The starting design was a 91-residue, three-helix minibinder set against a protein kinase domain-containing protein from Clostridium.

Target sequence: MIGTLLSNRYKILEKIAEGGMGIVYKAKCTLLNRFVAVKILKPEFNNNADFVTRFKREANSIASLSYPTIVSIYDVGSENNINFLVMEYINGKNSKTSNKRKC

Starting binder: PLTEEEQLDEELYVIEGRFMNRFIDFIILVKMAKDSEEARYLIEKAKFYSVKVLDMIRNGSRDKDLMKELLEKFKKYVDELLELVMEEQAQ

Co-folded model of the target and the binder:
Amino acid sequence: MIGTLLSNRYKILEKIAEGGMGIVYKAKCTLLNRFVAVKILKPEFNNNADFVTRFKREANSIASLSYPTIVSIYDVGSENNINFLVMEYINGKNSKTSNKRKC
Amino acid sequence: PLTEEEQLDEELYVIEGRFMNRFIDFIILVKMAKDSEEARYLIEKAKFYSVKVLDMIRNGSRDKDLMKELLEKFKKYVDELLELVMEEQAQ
Repeated sequence: MIGTLLSNRYKILEKIAEGGMGIVYKAKCTLLNRFVAVKILKPEFNNNADFVTRFKREANSIASLSYPTIVSIYDVGSENNINFLVMEYINGKNSKTSNKRKC
Repeated sequence: PLTEEEQLDEELYVIEGRFMNRFIDFIILVKMAKDSEEARYLIEKAKFYSVKVLDMIRNGSRDKDLMKELLEKFKKYVDELLELVMEEQAQ
């Protein structure tokens, strides 16, 4: 997974957490040169045809709704029977600003 | 060995990642759930705690204990919503 280029666009950099419906990775969008969070769904969800059909059907709705007024959803996609969602990477002030100043 | 400040930085980083992981689950489940009183309740509760955790992260809070507590409440309601959605799929 690390080093994989998903949809010719998202370079997977590191695993940040696992649990629930899958694994979330920190990735870099190579087109826009920004960090994103990529959720890759577990096999049990990827192999559920009804779930996958509904997930894909709702993709544009997820990306365009006011629900993201808190956090932006960038993409919902599928590649080689892997279903994924791409979201704004949530930066804490401490991880970005504090690290710069403490160097 | 890590200083206390560096250890806190690592713990906050872990909490932030765990939040992002379950927040994505929450967004998916909101769209997957059938409209019902139970679904609306769980979504409202999960949303409430997600906003609190997110605000703490974005404001650079270093109160790991409160952030962990709020995150666990958020995860509880997301887990219940997941169970609801999966039960609906089995019918």

All structures and changes in binding were predicted, not measured. Helix 1 supplied most of the interface. Binder Phe19, Met20, Phe23 and Ile24 covered a hydrophobic patch around target Val71, Met87 and Ile90, while binder Asn21 and Asp25 engaged target Lys39 and the backbone of a glycine-rich loop. From helix 2, binder Arg58 paired with target Glu88.

In round 1, the p.Glu11Arg/p.Asp55Ala/p.Phe74Leu variant was predicted to bind more avidly than the start. None of these positions held a steady target contact before or after, so any effect was presumably indirect. Elsewhere, binder Glu16 gained a hydrogen bond to the backbone of target Gly92. This became the working design.

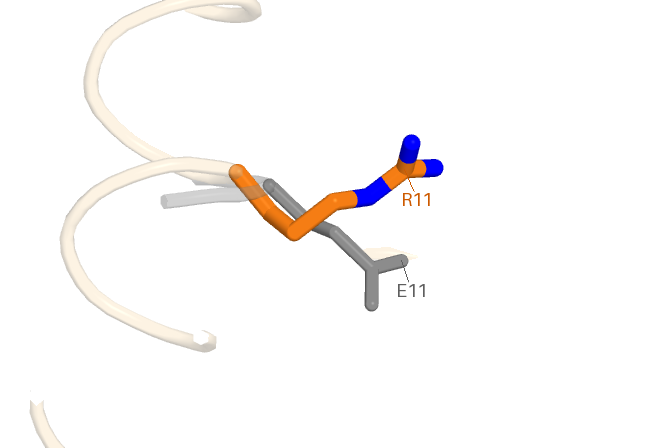
The site of p.Glu11Arg, old side chain gray and new orange, with no target residue (blue in close-ups) near enough to draw. Here and below, any dashes link polar atoms that lie close in one sampled model; only those that persist from model to model count as bonds in the text.

In round 2, as a result of p.Asn21His/p.Gln89Asp, much predicted affinity was lost. Binder Asn21 had hydrogen-bonded to target Lys39 and the Gly19 backbone, whereas histidine only grazed target Val24 and Lys39. The ring probably could not reproduce the amide's geometry. A new salt bridge from binder Asp89 to target Arg54 did not rescue the pair, which was dropped.

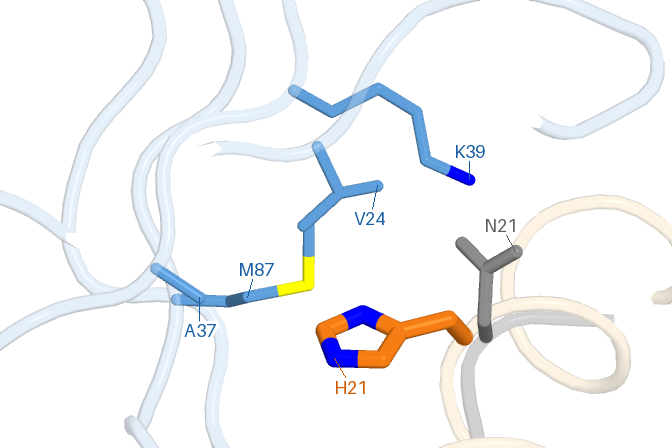
Binder p.Asn21His near target Val24, Ala37, Lys39 and Met87, with the old binder laid onto the new pose.

Round 3 brought p.Ile24Val/p.Phe26Val/p.Arg58Gln, which greatly weakened modelled affinity. Binder Val24 kept target Met87 but traded Lys39 and Leu85 for Val71, and position 26 had no steady contact either way. Binder Gln58 lost arginine's bonds to target Glu88 and the Ile70 backbone, a plausible but unisolated cause. The working design stood.

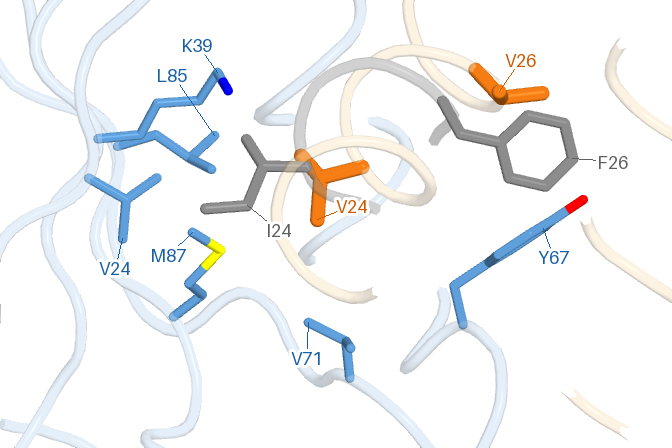
Binder p.Ile24Val/p.Phe26Val near target Lys39, Tyr67, Val71, Leu85 and Met87.

On the round 4 prediction, p.Ile24Ser/p.Leu54Gln would make binding stronger. Binder Ser24 still lay against target Lys39 and Met87, while Gln54 on helix 2 retained only target Ile70. Binder Phe19, Phe26 and Ile27 newly reached target Val71, Tyr67 and Leu65, respectively. A small hydroxyl-bearing residue may have suited the lysine and let helix 1 settle, although neither mutation was tested alone. Both were carried forward.

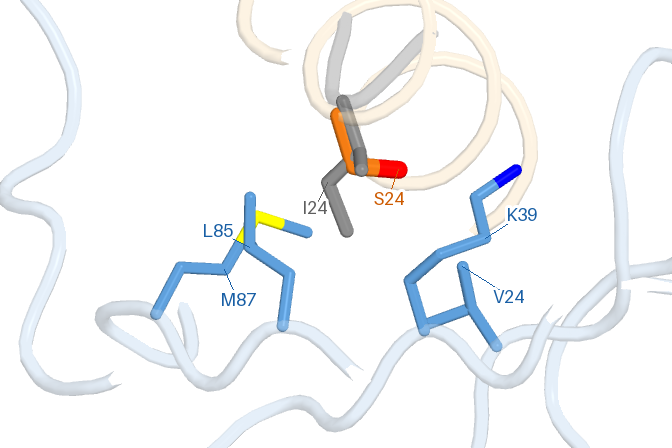
Binder p.Ile24Ser among target Val24, Lys39, Leu85 and Met87.

Carrying p.Asp25Tyr/p.Lys34Glu in round 5, the binder was expected to attach far less firmly. It could not be placed reliably and was discarded. Binder Lys34, in a loop, had lacked a steady partner, but Asp25 had bonded to target Lys39 and the Met21 backbone. Tyrosine removed that charge and probably crowded the site.

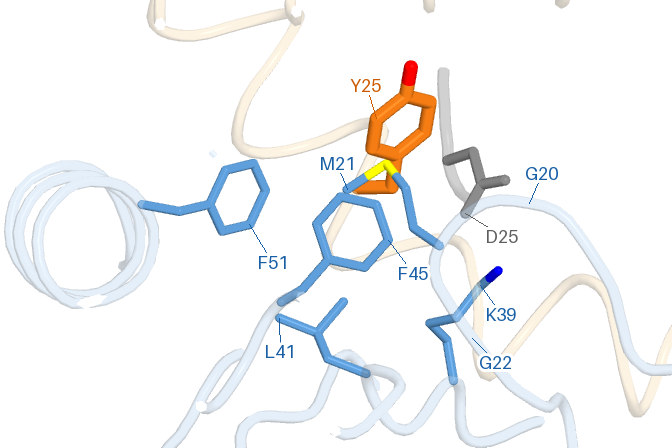
Binder p.Asp25Tyr laid onto the earlier pose, near target Met21, Lys39 and Phe45.

In round 6, the p.Tyr13Glu/p.Lys47Leu form performed on a par with the working design in the prediction. Binder position 13 lost its hold on target Glu14 and Ile16, suggesting that these contacts were dispensable. On helix 2, Leu47 rested against target Tyr67 as lysine had. Neither mutation was kept.

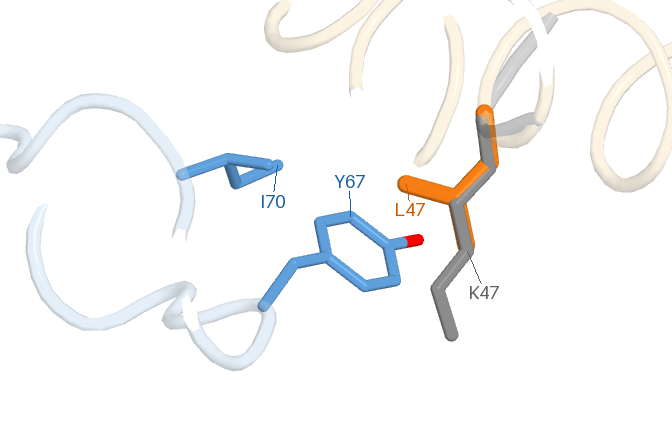
Binder p.Lys47Leu beside target Tyr67 and Ile70.

The p.Lys31Met/p.Met32Phe variant of round 7 was computed to bind about as well as the working design. Binder Met31 lay against target Glu58 and Ile62 but lacked lysine's hydrogen bond to Ser61. Binder Phe32 added target Phe55 to its neighbours Phe51 and Arg54. Gain and loss may have cancelled, and the pair was left behind.

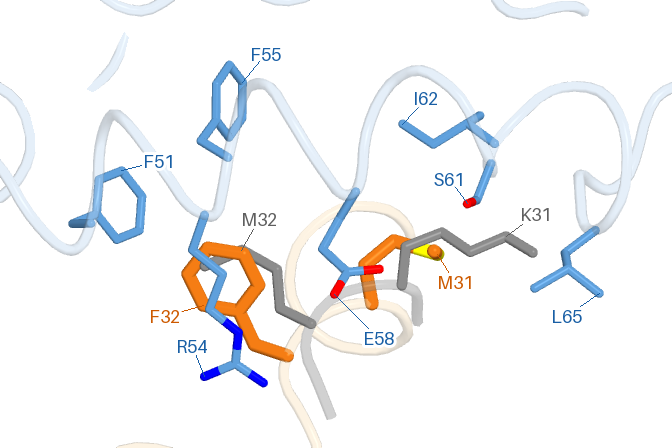
Binder p.Lys31Met/p.Met32Phe facing target Phe51, Arg54, Phe55, Glu58, Ser61 and Ile62.

With p.Arg18Phe/p.Ile43Leu/p.Glu88Arg in round 8, a great deal of predicted affinity was lost. The original residues had only brushed target Ala17, Tyr67 and Arg54, respectively, so their contacts explained little. Elsewhere, binder Phe19 came away from target Val71 and Ile90, perhaps reflecting a shifted helix 1. The set was dropped.

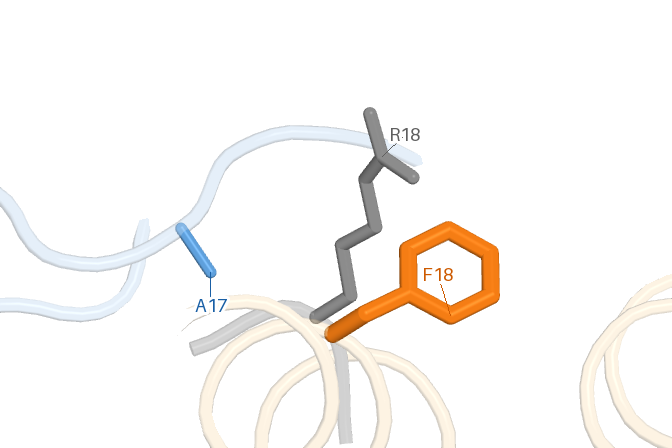
Binder p.Arg18Phe beside target Ala17.

Round 9 introduced p.Arg18Met/p.Ser24Asp, which sharply weakened computed affinity. No dependable pose emerged, and neither mutation was kept. Binder Arg18 had been peripheral, but Ser24 had sat against target Lys39 and Met87. Although aspartate can pair with lysine, stripping water from a carboxylate in this largely hydrophobic pocket may have cost more than pairing could repay.

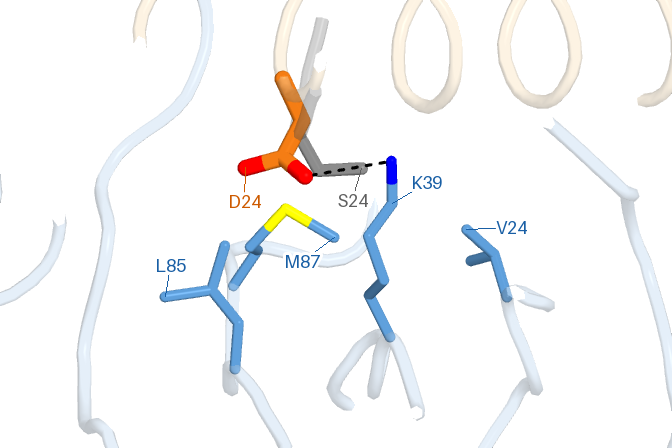
Binder p.Ser24Asp among target Val24, Lys39, Leu85 and Met87.

On the round 10 prediction, p.Phe26Val/p.Ile27Leu would make binding weaker. Binder Val26 no longer reached target Tyr67, and Leu27 exchanged target Leu65 for Leu85 while keeping Tyr67 and Ile73. Either the missing ring or the altered branching could have loosened the fit. The working design stayed.

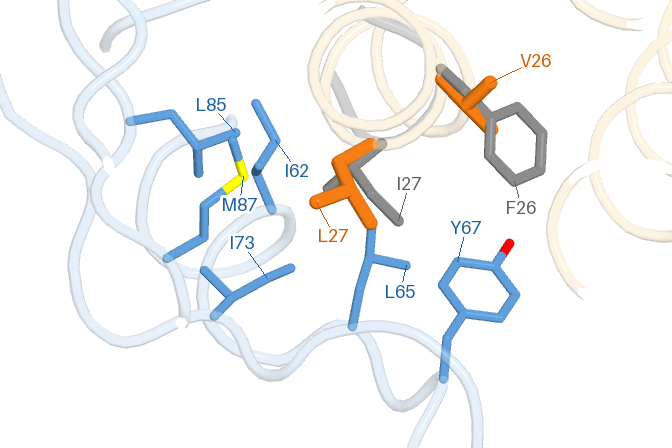
Binder p.Phe26Val/p.Ile27Leu near target Leu65, Tyr67, Ile73 and Leu85.

Carrying p.Phe26Tyr/p.Ile27Leu in round 11, the binder was predicted to attach less firmly. Binder Tyr26 lost target Tyr67 despite being aromatic, and Leu27 retained only target Ile73. Leucine was common to this round and the previous one, but so was the loss of phenylalanine, so blame could not be assigned. This pair was also dropped.

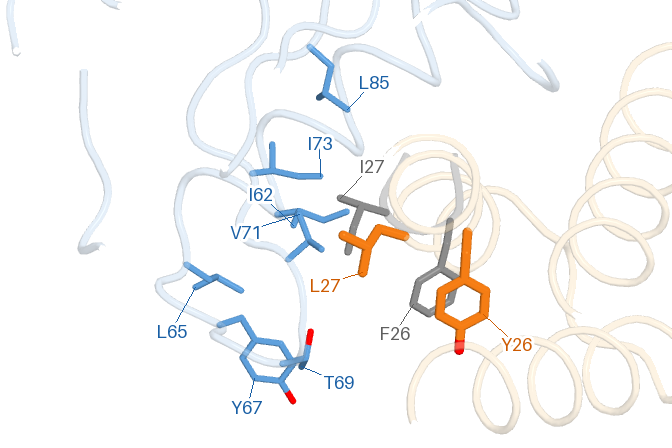
Binder p.Phe26Tyr/p.Ile27Leu near target Leu65, Tyr67, Val71 and Ile73.

In round 12, the p.Asp25Glu/p.Lys47Leu form matched the working design in modelled binding. Binder Glu25 preserved the salt bridge to target Lys39 and hydrogen-bonded to the Gly20 and Met21 backbone, while binder Leu47 again met target Tyr67. A longer acidic side chain seemed acceptable at position 25, but the variant was not adopted.

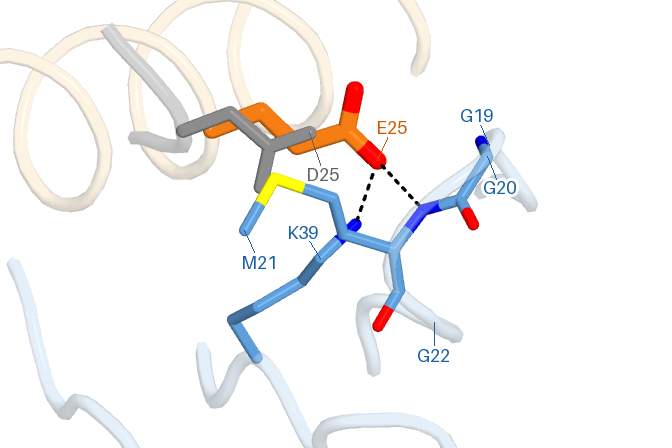
Binder p.Asp25Glu beside target Gly19, Gly20, Met21, Gly22 and Lys39.

The p.Leu70Tyr/p.Glu80Arg variant of round 13 was expected to bind more avidly than the working design. Neither helix 3 position touched the target steadily, before or after. Binder Ser24 gained a hydrogen bond to target Lys39, but that had also appeared in rounds 7, 8 and 10, so the contacts left the gain unexplained. Both mutations joined the working design.

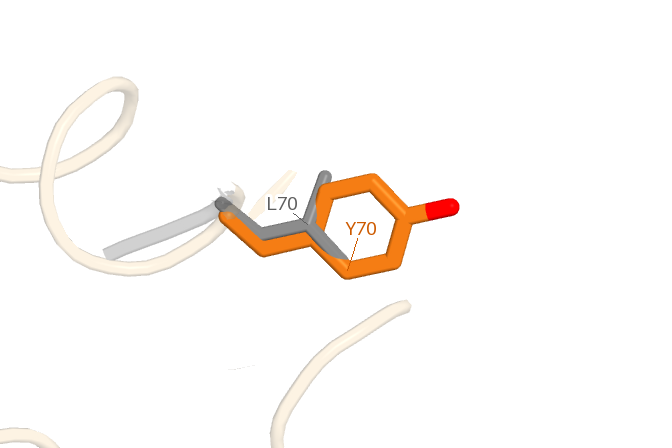
Binder p.Leu70Tyr, with no target residue near enough to draw.

As a result of p.Lys31Arg/p.Gln89Ile in round 14, predicted affinity was lost. Binder Arg31 kept the hydrogen bond to target Ser61 and added a salt bridge to Glu58, but left Leu65. On helix 3, Ile89 kept target Phe51 and traded Asp50 for Arg54. Binder Phe19 and Phe26 lost target Val71 and Tyr67, respectively, which may have outweighed the new ion pair. Neither mutation was retained.

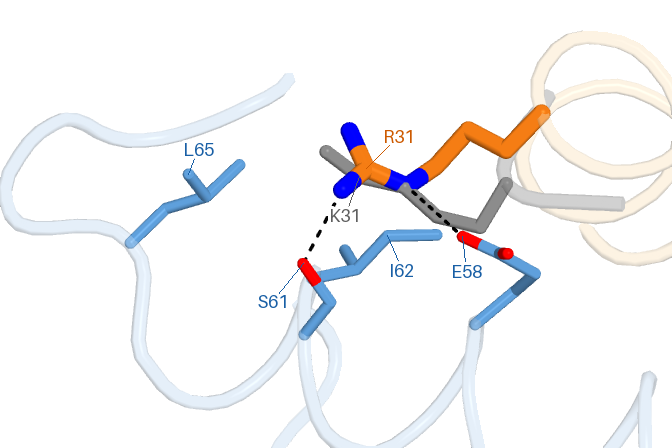
Binder p.Lys31Arg facing target Glu58, Ser61, Ile62 and Leu65.

Round 15 combined p.Tyr13Gln/p.Val14Lys/p.Lys31Arg, which weakened computed affinity. Binder Gln13 lost the hydrogen bond to target Glu14, and position 14 remained without a steady partner. Binder Arg31 again held target Ser61 but not Leu65. The recurrence suggested, without proving, that arginine's broader head fitted less well than lysine. The set was dropped.

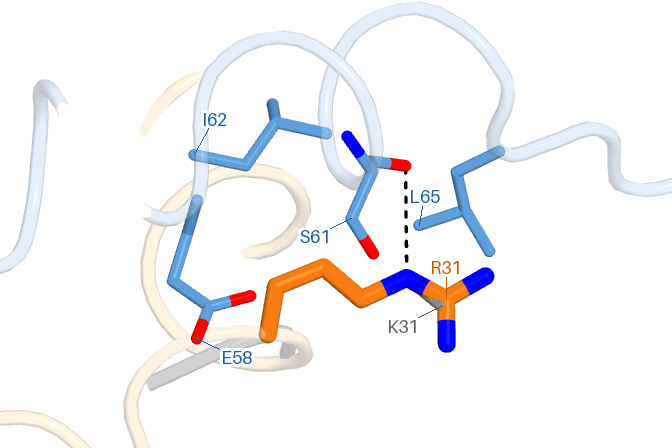
Binder p.Lys31Arg beside target Glu58, Ser61, Ile62 and Leu65.

On the round 16 prediction, p.Phe19Tyr/p.Ala33Lys would make binding much weaker. The variant had no trustworthy placement and was discarded. Binder Ala33, in a loop, had only skimmed target Arg54, whereas binder Phe19 had nestled against target Val71 and Ile90. An added hydroxyl may have been poorly accommodated between those nonpolar side chains.

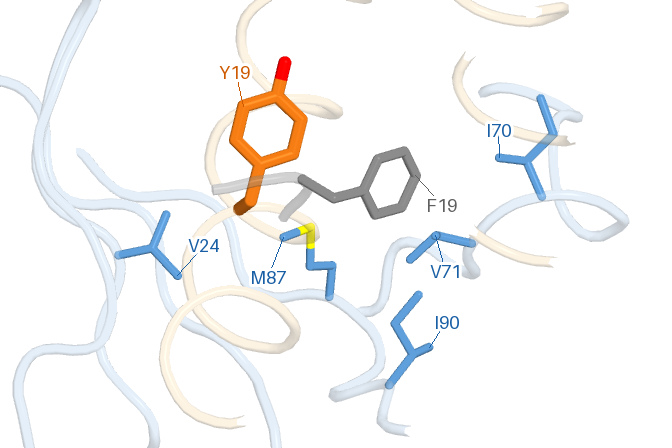
Binder p.Phe19Tyr laid onto the earlier pose, near target Val71, Met87 and Ile90.

Carrying p.Asp25Val/p.Arg58Trp in round 17, the binder was expected to attach far less firmly. Its position on the target was uncertain. Neither neutral replacement could preserve the former salt bridges to target Lys39 and Glu88, a likely reason for the loss. The pair was not kept.

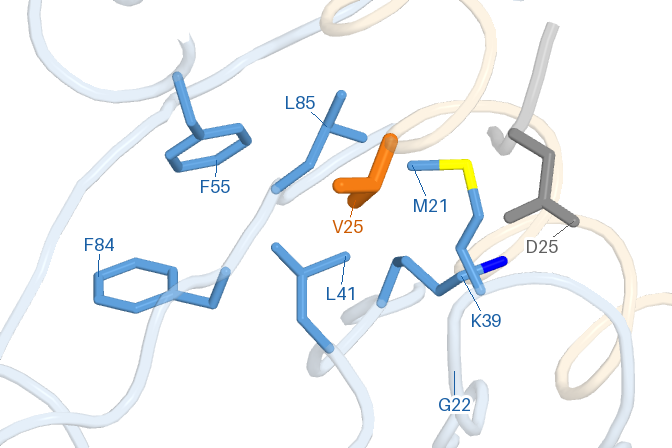
Binder p.Asp25Val laid onto the earlier pose, near target Met21, Lys39, Leu41 and Phe55.

The best design was therefore that of round 13, carrying p.Glu11Arg/p.Ile24Ser/p.Leu54Gln/p.Asp55Ala/p.Leu70Tyr/p.Phe74Leu/p.Glu80Arg. It was predicted to bind far better than the start, with a confidently modelled interface.

Final binder: PLTEEEQLDERLYVIEGRFMNRFSDFIILVKMAKDSEEARYLIEKAKFYSVKVQAMIRNGSRDKDLMKEYLEKLKKYVDRLLELVMEEQAQ

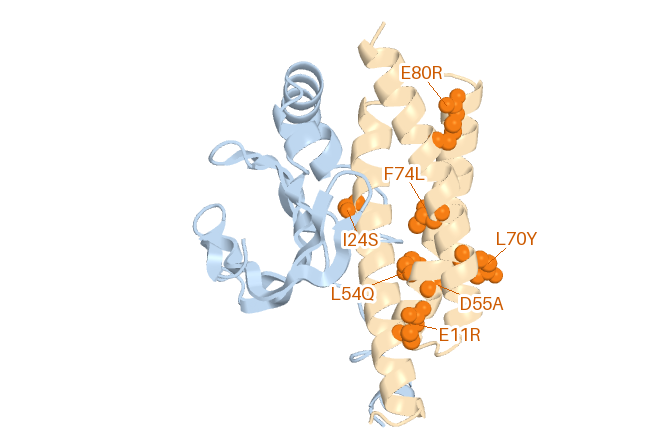
The final complex, target pale blue and binder pale orange, with side chains that differ from the start as orange spheres.

The predictions favored a hydrophobic face on binder helix 1: Phe19, Met20 and Phe23 around target Val71, Met87 and Ile90; Phe26 and Ile27 against target Tyr67; and Ile28 and Met32 toward target Phe55 and Phe51. Around target Lys39 they favored a polar cluster, with asparagine at binder position 21, a small neutral serine at 24 and either acidic residue at 25. Binder Lys31 near target Ser61 and binder Arg58 opposite target Glu88 flanked this face.

Because mutations came in groups, the cautions remained inferences. The predictions argued against histidine at binder position 21, a carboxylate at 24, loss of charge at 25 or 58, tyrosine at 19, arginine at 31, and reshaping 26 and 27 together. They favored preserving the existing fit over adding salt bridges at its edge.